Designing a minibinder against NADH dehydrogenase subunit C

The starting design is a small helical protein modelled against NADH dehydrogenase subunit C from the TACK group of archaea, or possibly one domain of it. It lays its third helix across the target's strands and neighboring loops, with its other helices and a connecting loop at the edges. All structures and outcomes here are computed predictions, plausible but never measured.

Target sequence: MRIEDLKIKIEDELKGIAEISVREPNVIDVKVSRDKIVEVAEKLKRMGFDHVKSVTAVDYPGERFEVVYVASSYEASLSYFLVSLRTSLPYDDPRMSSLLSVWPSVLYQEHEEHDLMGIEFEGNPRMGERLLLPESYEGIPPLRKEFKVRVEGIDA

Starting binder: SYYENLTAEDMEEMMKEDPEEGYRIAYDYMYDRYIDNGFSDKEAKALAKAIADNVLRQMILKNQ

Predicted structure:
């Protein structure tokens, strides 16, 4: 399959709700408003772009953020193409729907961008949590040790 | 310079011969192509890694 053929397929599927361009050598840029990005992501997944390689936020100070999902395919006919799914967020309201419902692999990468840039990914459960460290014990006694007087050396 | 026109098949063959060196060549080639086509350093790194990983995966699957 040629990249031009893939571009036509993506354009037909998206029916003008996204702006499509080829970026040489093998990238299809898909620009979409934040209120349509979940729909576009679902369509890309159904076409065979079944996982995300990276999530990156780009800061344009005082203007906007741009969030970029690099989607990839394990299908042999598509595996040498990449889709760069992009959306812009207002600098004073940097939030969008999480794409977790489409690509589960974005869970931690969206959280990382939230921590770095302050972007809210609505529906990602990590948005209300600390850094990526697990909260495994929900009030873990060792971390509460500041107080729980963990007597060192007793077991020795 | 010596890798001005690498195809995916060329990269797979290089990885079959020497996976570590083949991966490095594929990554560097793609990174340079992305830079030359106006991608930022951050984007070019992410895209080059994505393609090199996919090429490696296809090479492994074809030679099981």
């Amino acid at each position: 399959m040629r990249i031009e053929d893939l571009k036509i397929k993506i354009e037909d599927e998206l029916k003008g709700i996204a702006e499509i361009s080829v970026r040489e050598p093998n990238v299809i840029d898909v620009k979409v408003s934040r209120d349509k990005i979940v729909e576009v992501a679902e369509k890309l997944k159904r076409m065979g772009f079944d996982h995300v390689k990276s999530v990156t936020a780009v800061d344009y100070p005082g203007e906007r953020f741009e969030v970029v999902y690099v989607a990839s395919s394990y299908e042999a006919s598509l595996s040498y193409f990449l889709v760069s799914l992009r959306t812009s967020l207002p600098y004073d309201d940097p939030r969008m729907s999480s794409l977790l419902s489409v690509w589960p692999s974005v869970l931690y990468q969206e959280h990382e961008e939230h921590d770095l840039m302050g972007i809210e990914f609505e529906g990602n459960p990590r948005m209300g949590e600390r850094l990526l460290l697990p909260e495994s014990y929900e009030g873990i006694p060792p971390l509460r040790k500041e107080f729980k007087v963990r007597v060192e050396g007793i077991d020795a | 310079s010596y890798y001005e026109n690498l195809t995916a098949e060329d990269m797979e063959e290089m990885m079959k011969e020497d996976p570590e060196e083949g991966y490095r060549i594929a990554y560097d080639y793609m990174y340079d192509r992305y830079i030359d086509n106006g991608f930022s350093d951050k984007e070019a790194k992410a895209l080059a890694k994505a393609i090199a990983d996919n090429v490696l995966r296809q090479m492994i699957l074809k030679n099981q």

Binder L47, A50 and I51 gather around target L82. At one end of this nonpolar patch, binder Y34 and F39 cover target V27. At the other, binder N54, R57 and Q58 meet the target loop carrying Y74 and S79. Each round makes substitutions in the best binder so far, the incumbent, and is judged against it.

1. Q: Binder E43, on the third helix, forms salt bridges with target R23 and R86. What follows from E to Q at position 43? A: The predicted effect is strongly negative, and the model cannot place the binder reliably. Glutamine keeps the size but drops the charge, so attraction to the arginines probably matters.

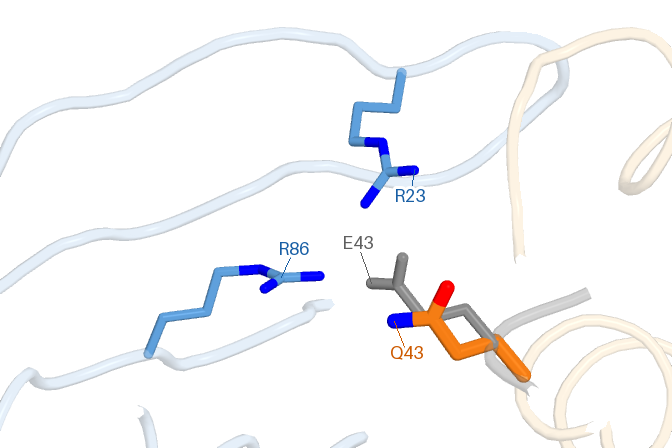
E to Q at position 43 beside target R23 and R86, with the old side chain gray, the new one orange and target residues blue. Here and below, any dashes link polar atoms that lie close in one sampled model; only those that persist from model to model count as bonds in the text.

2. Q: Binder N54 hydrogen-bonds to target K53, S72 and the S79 backbone, while Q58 rests against target A76, S79 and Y80. What about N to K at position 54 with Q to L at position 58? A: Together they have a large negative predicted effect, leaving no dependable pose. Lysine may break the hydrogen bonds and repel target K53, though neither substitution is tested alone.

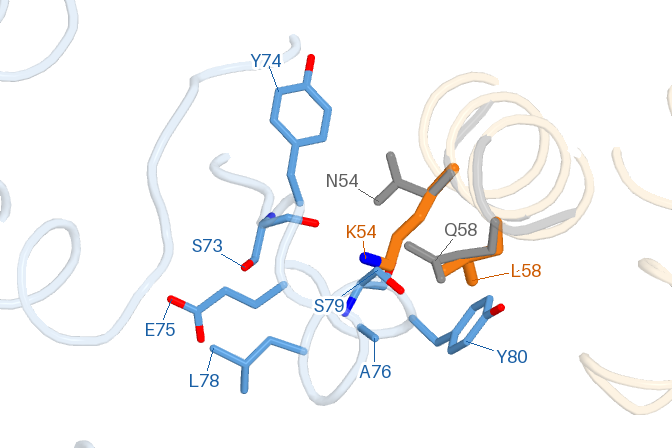
N to K at position 54 and Q to L at position 58, overlaid on the incumbent's pose near target Y74, A76, S79 and Y80.

3. Q: In the binder's loop, G38 grazes target R23, and F39 lies against target R23 and V27. How do G to W at position 38 and F to Q at position 39 fare? A: The prediction is sharply negative, with placement uncertain. Losing glycine may strain the turn, and losing phenylalanine may uncover target V27.

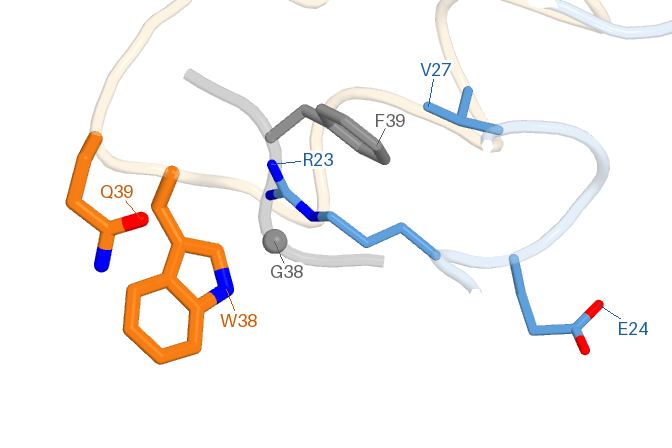
G to W at position 38 and F to Q at position 39, overlaid near target R23, E24 and V27.

4. Q: Binder M30, on the second helix, only brushes target P25 and N26. What does M to V at position 30 do? A: Its predicted effect is strongly negative, and no convincing pose emerges. Such faint contacts do not explain this; branched valine may suit the binder's helix poorly.

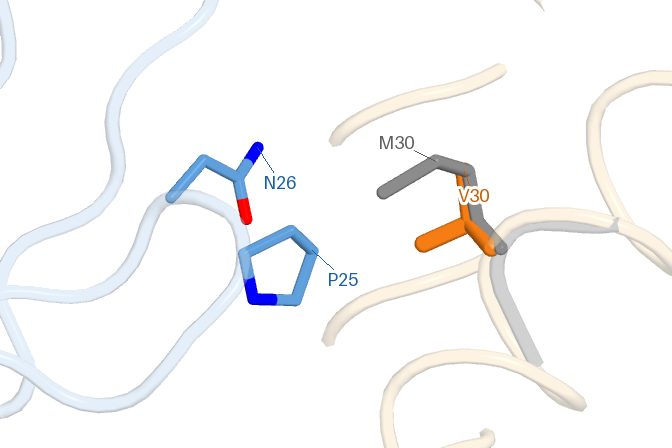
M to V at position 30, overlaid near target P25 and N26.

5. Q: Binder A8, on the first helix, touches target Y80. Binder Y34 covers target P25 and V27 and hydrogen-bonds to N26. What comes of A to S at position 8 with Y to R at position 34? A: A large negative effect is predicted, without a settled pose. Replacing a well-packed ring with a flexible charge is a plausible cause, but serine may contribute.

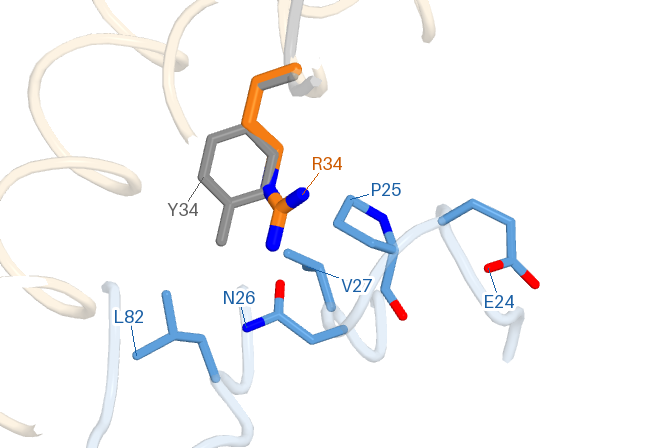
Y to R at position 34, overlaid near target P25, N26 and V27.

6. Q: Binder N37, late in the second helix, leans on target E24. What happens with N to L at position 37? A: The predicted effect is negative. The binder adopts a different pose, with L37 against target Y137. Leucine may prefer that aromatic surface to an acidic neighbor.

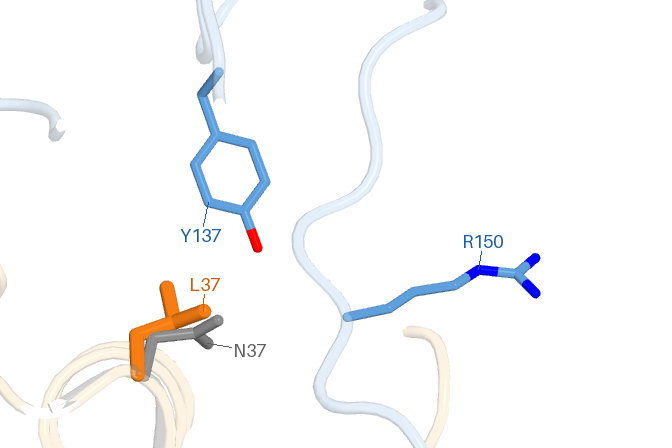
N to L at position 37, with the two binders superposed near target Y137 and R150.

7. Q: Binder R57, on the third helix, lies against target Y74. What about R to M at position 57? A: Here the predicted effect is strongly positive, and the variant becomes the incumbent. M57 keeps the contact, binder N54 now also touches target Y74, and binder Q58 gains a hydrogen bond to that tyrosine's backbone. A flexible, uncharged side chain probably lets the helix settle more closely against this loop.

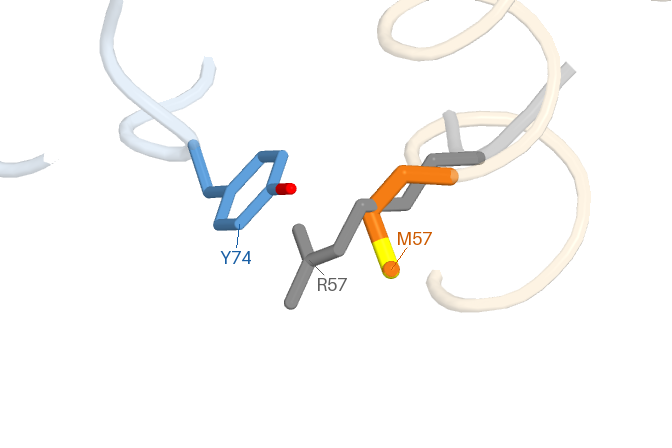
R to M at position 57 beside target Y74.

8. Q: With binder N37 against target E24 and binder E43 paired with the target arginines, what do N to H at position 37 and E to Q at position 43 do? A: Their predicted effect is heavily negative, and the pose is unresolved. Q43 was damaging alone in round 1, so this says little about histidine.

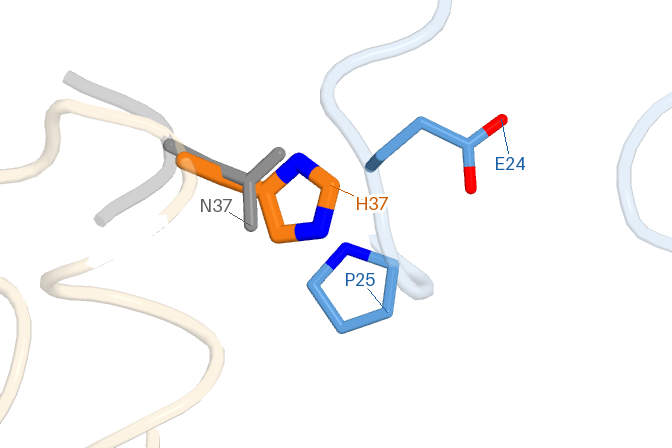
N to H at position 37 beside target E24 and P25.

9. Q: Binder F39 covers target R23 and V27, while K62 hardly reaches target Y80. What follows from F to Q at position 39 with K to M at position 62? A: The model predicts a large negative effect and no trustworthy placement. Q39 also features in round 3, which suggests, without proving, that the lost ring is responsible.

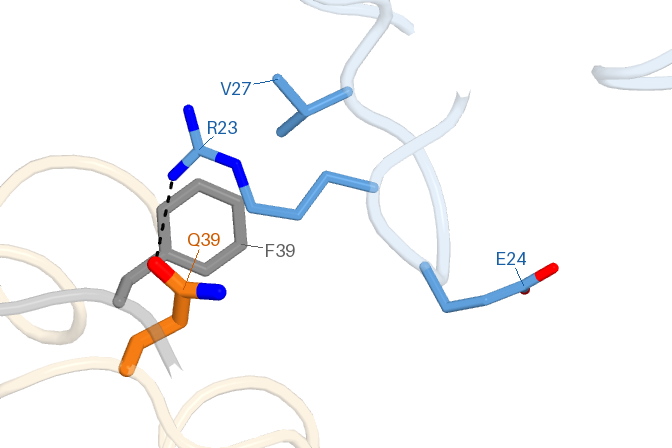
F to Q at position 39 beside target R23, E24 and V27.

10. Q: Binder S40, in the loop, has no steady target contact. Binder Q58 hydrogen-bonds to the target Y74 backbone and touches S79 and Y80. How do S to P at position 40 and Q to M at position 58 fare? A: The predicted effect is positive, and both join M57 in the incumbent. M58 trades the hydrogen bond for packing against target Y74 and keeps touching S79, while P40 stays clear of the target. Better nonpolar packing, a stiffer loop or both could account for the gain.

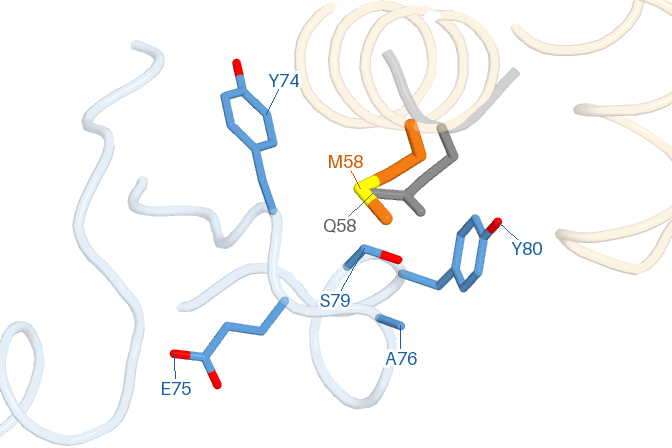
Q to M at position 58 beside target Y74, S79 and Y80.

11. Q: Binder I51 nestles against target Y80 and L82. What does I to Y at position 51 do? A: The predicted effect is strongly negative. The pose shifts, Y51 meets target L116, and binder Y34 stops packing against target N26. The ring is probably too large for isoleucine's space.

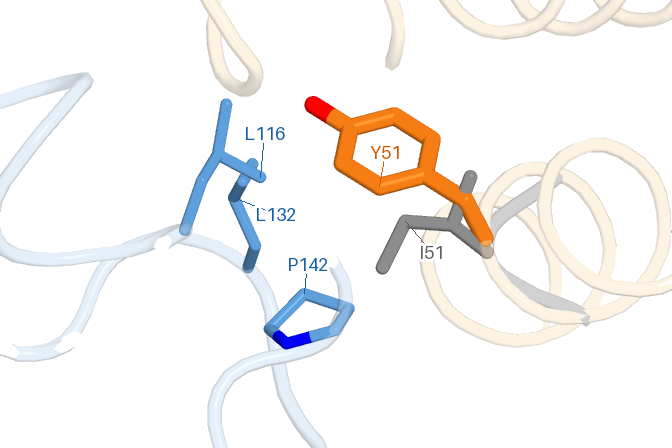
I to Y at position 51, with the two binders superposed near target L116, L132 and P142.

12. Q: Binder I51 touches target Y80 and L82, and M57 touches target Y74. What if I to Y at position 51 comes with M to R at position 57? A: The prediction is steeply negative, with no reliable pose. This fits rounds 7 and 11, where each new residue fared worse than the one it replaces here.

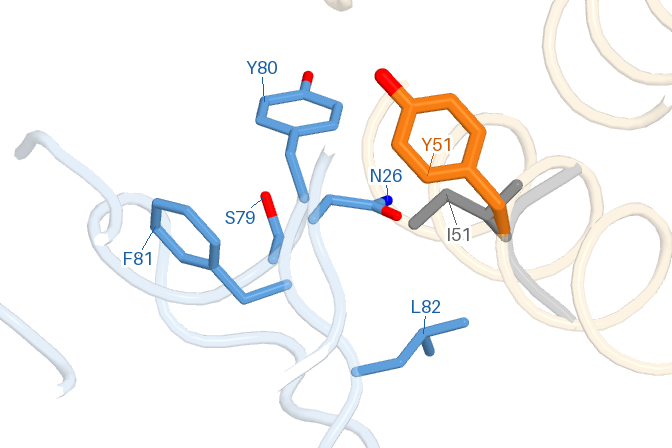
I to Y at position 51, overlaid near target N26, Y80 and L82.

13. Q: Binder E43 now pairs with target R86, and A50 sits against target K53 and L82. What about E to R at position 43 with A to L at position 50? A: A strongly negative effect is predicted, and placement is doubtful. Arginine would face a like charge, and leucine may crowd a tight space; their shares cannot be separated.

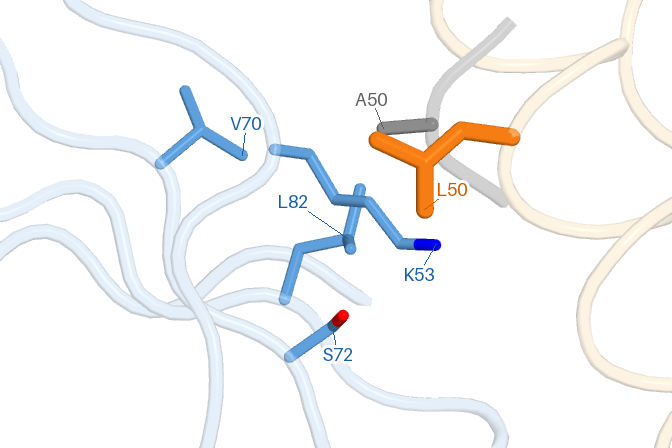
A to L at position 50 beside target K53, V70, S72 and L82.

14. Q: Binder L47 contacts target V27, V70 and L82, while L61 just skims target Y74. What comes of L to V at position 47 with L to I at position 61? A: The predicted effect is large and negative, with no firm pose. Valine may be too short for the nonpolar patch, though both substitutions could also weaken the helix.

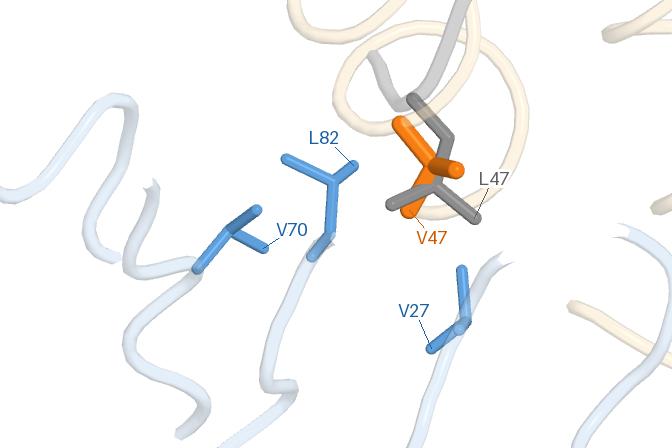
L to V at position 47 beside target V27, V70 and L82.

15. Q: Binder E9 makes no lasting target contact, and F39 lies on target R23 and V27. How do E to Q at position 9 and F to W at position 39 fare? A: For this pair the prediction is strongly negative, and the binder cannot be placed with confidence. If tryptophan is responsible, ring size matters as well as aromatic character.

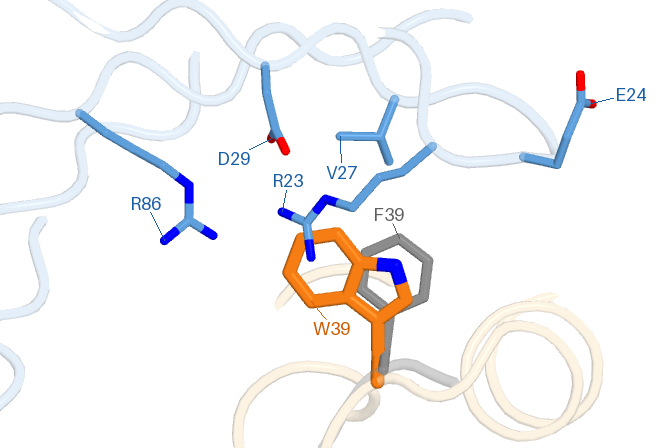
F to W at position 39, overlaid near target R23, V27 and R86.

16. Q: Binder E12, initially hydrogen-bonded to target Y80, now has no steady contact, and M57 rests on target Y74. What follows from E to R at position 12 with M to F at position 57? A: The predicted effect is sharply negative. R12 makes no steady contact and F57 still touches target Y74, but binder Y34 loses target V27 and binder N54 loses its hydrogen bond to target S72. The rigid ring may unseat the helix, although the charge reversal could also matter.

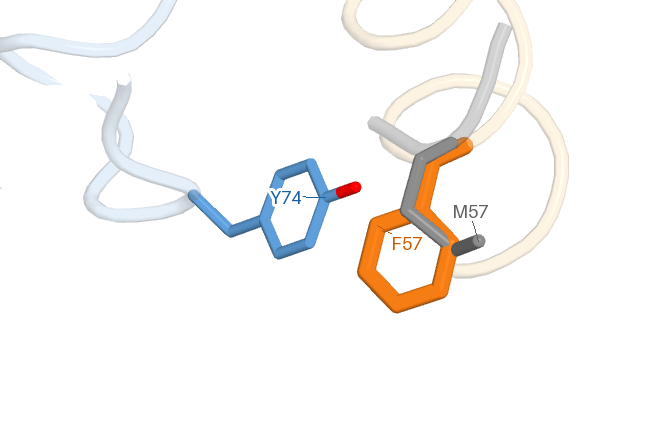
M to F at position 57 beside target Y74.

17. Q: Binder F39 touches target R23 and V27, and I51 touches target Y80 and L82. What do F to H at position 39 and I to T at position 51 do? A: They have a large negative predicted effect. H39 touches and hydrogen-bonds to target R23 but leaves V27, while T51 exchanges its packing for a hydrogen bond to target N26. The new bonds apparently fail to repay the lost nonpolar contact.

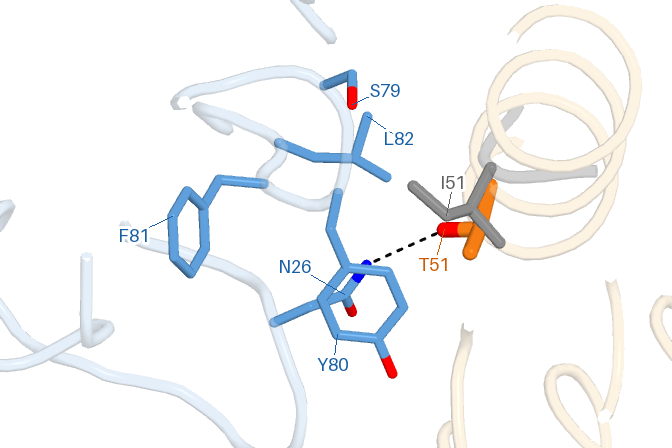
I to T at position 51 beside target N26, Y80 and L82.

18. Q: Binder Y34 spreads across target P25, N26 and V27, hydrogen-bonding to N26. What about Y to N at position 34? A: The predicted effect is strongly negative, with no secure pose. Asparagine can hydrogen-bond but probably cannot supply the ring's reach and broad surface.

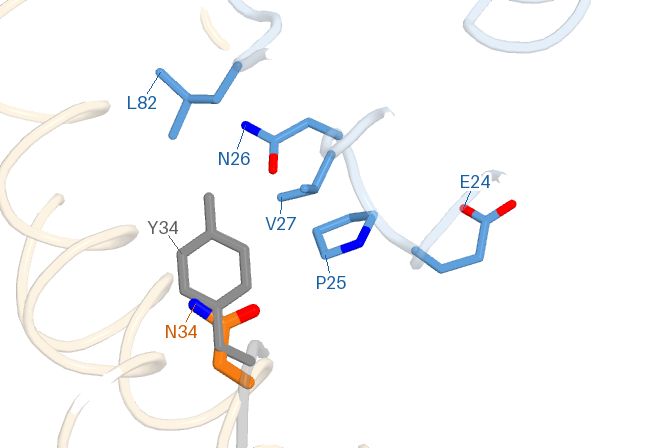
Y to N at position 34, overlaid near target P25, N26 and V27.

The best design overall is the round 10 incumbent, carrying P40, M57 and M58. Its interface is confidently modelled, and its predicted gain over the start is large.

Final binder: SYYENLTAEDMEEMMKEDPEEGYRIAYDYMYDRYIDNGFPDKEAKALAKAIADNVLMMMILKNQ

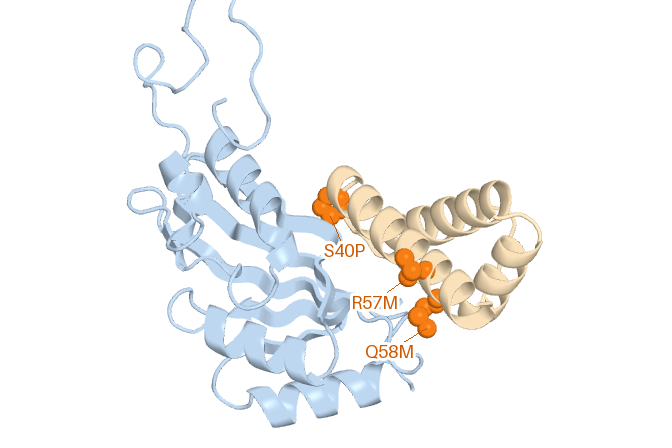
The final complex, with the target pale blue, the binder pale orange and the side chains that differ from the start as orange spheres.

For this target, the predictions favor a closely fitted nonpolar center: binder L47, small A50 and I51 over target V27, V70, Y80 and L82. Beside it they favor the rings of binder Y34 and F39, an acid at position 43 facing target R86, and N54 hydrogen-bonding to target K53, S72 and nearby backbone. Against target Y74 they favor flexible, uncharged methionine, clearly at position 57 and possibly at 58. The support for positions 39, 47, 50, 54 and 58 comes only from paired substitutions.

The predictions argue against removing the charge at position 43, putting a bulky ring at 51, or trading nonpolar packing for polar side chains at 34, 39 and 51. They also favor keeping binder M30 and N37, where even lightly engaged residues prove sensitive to substitution.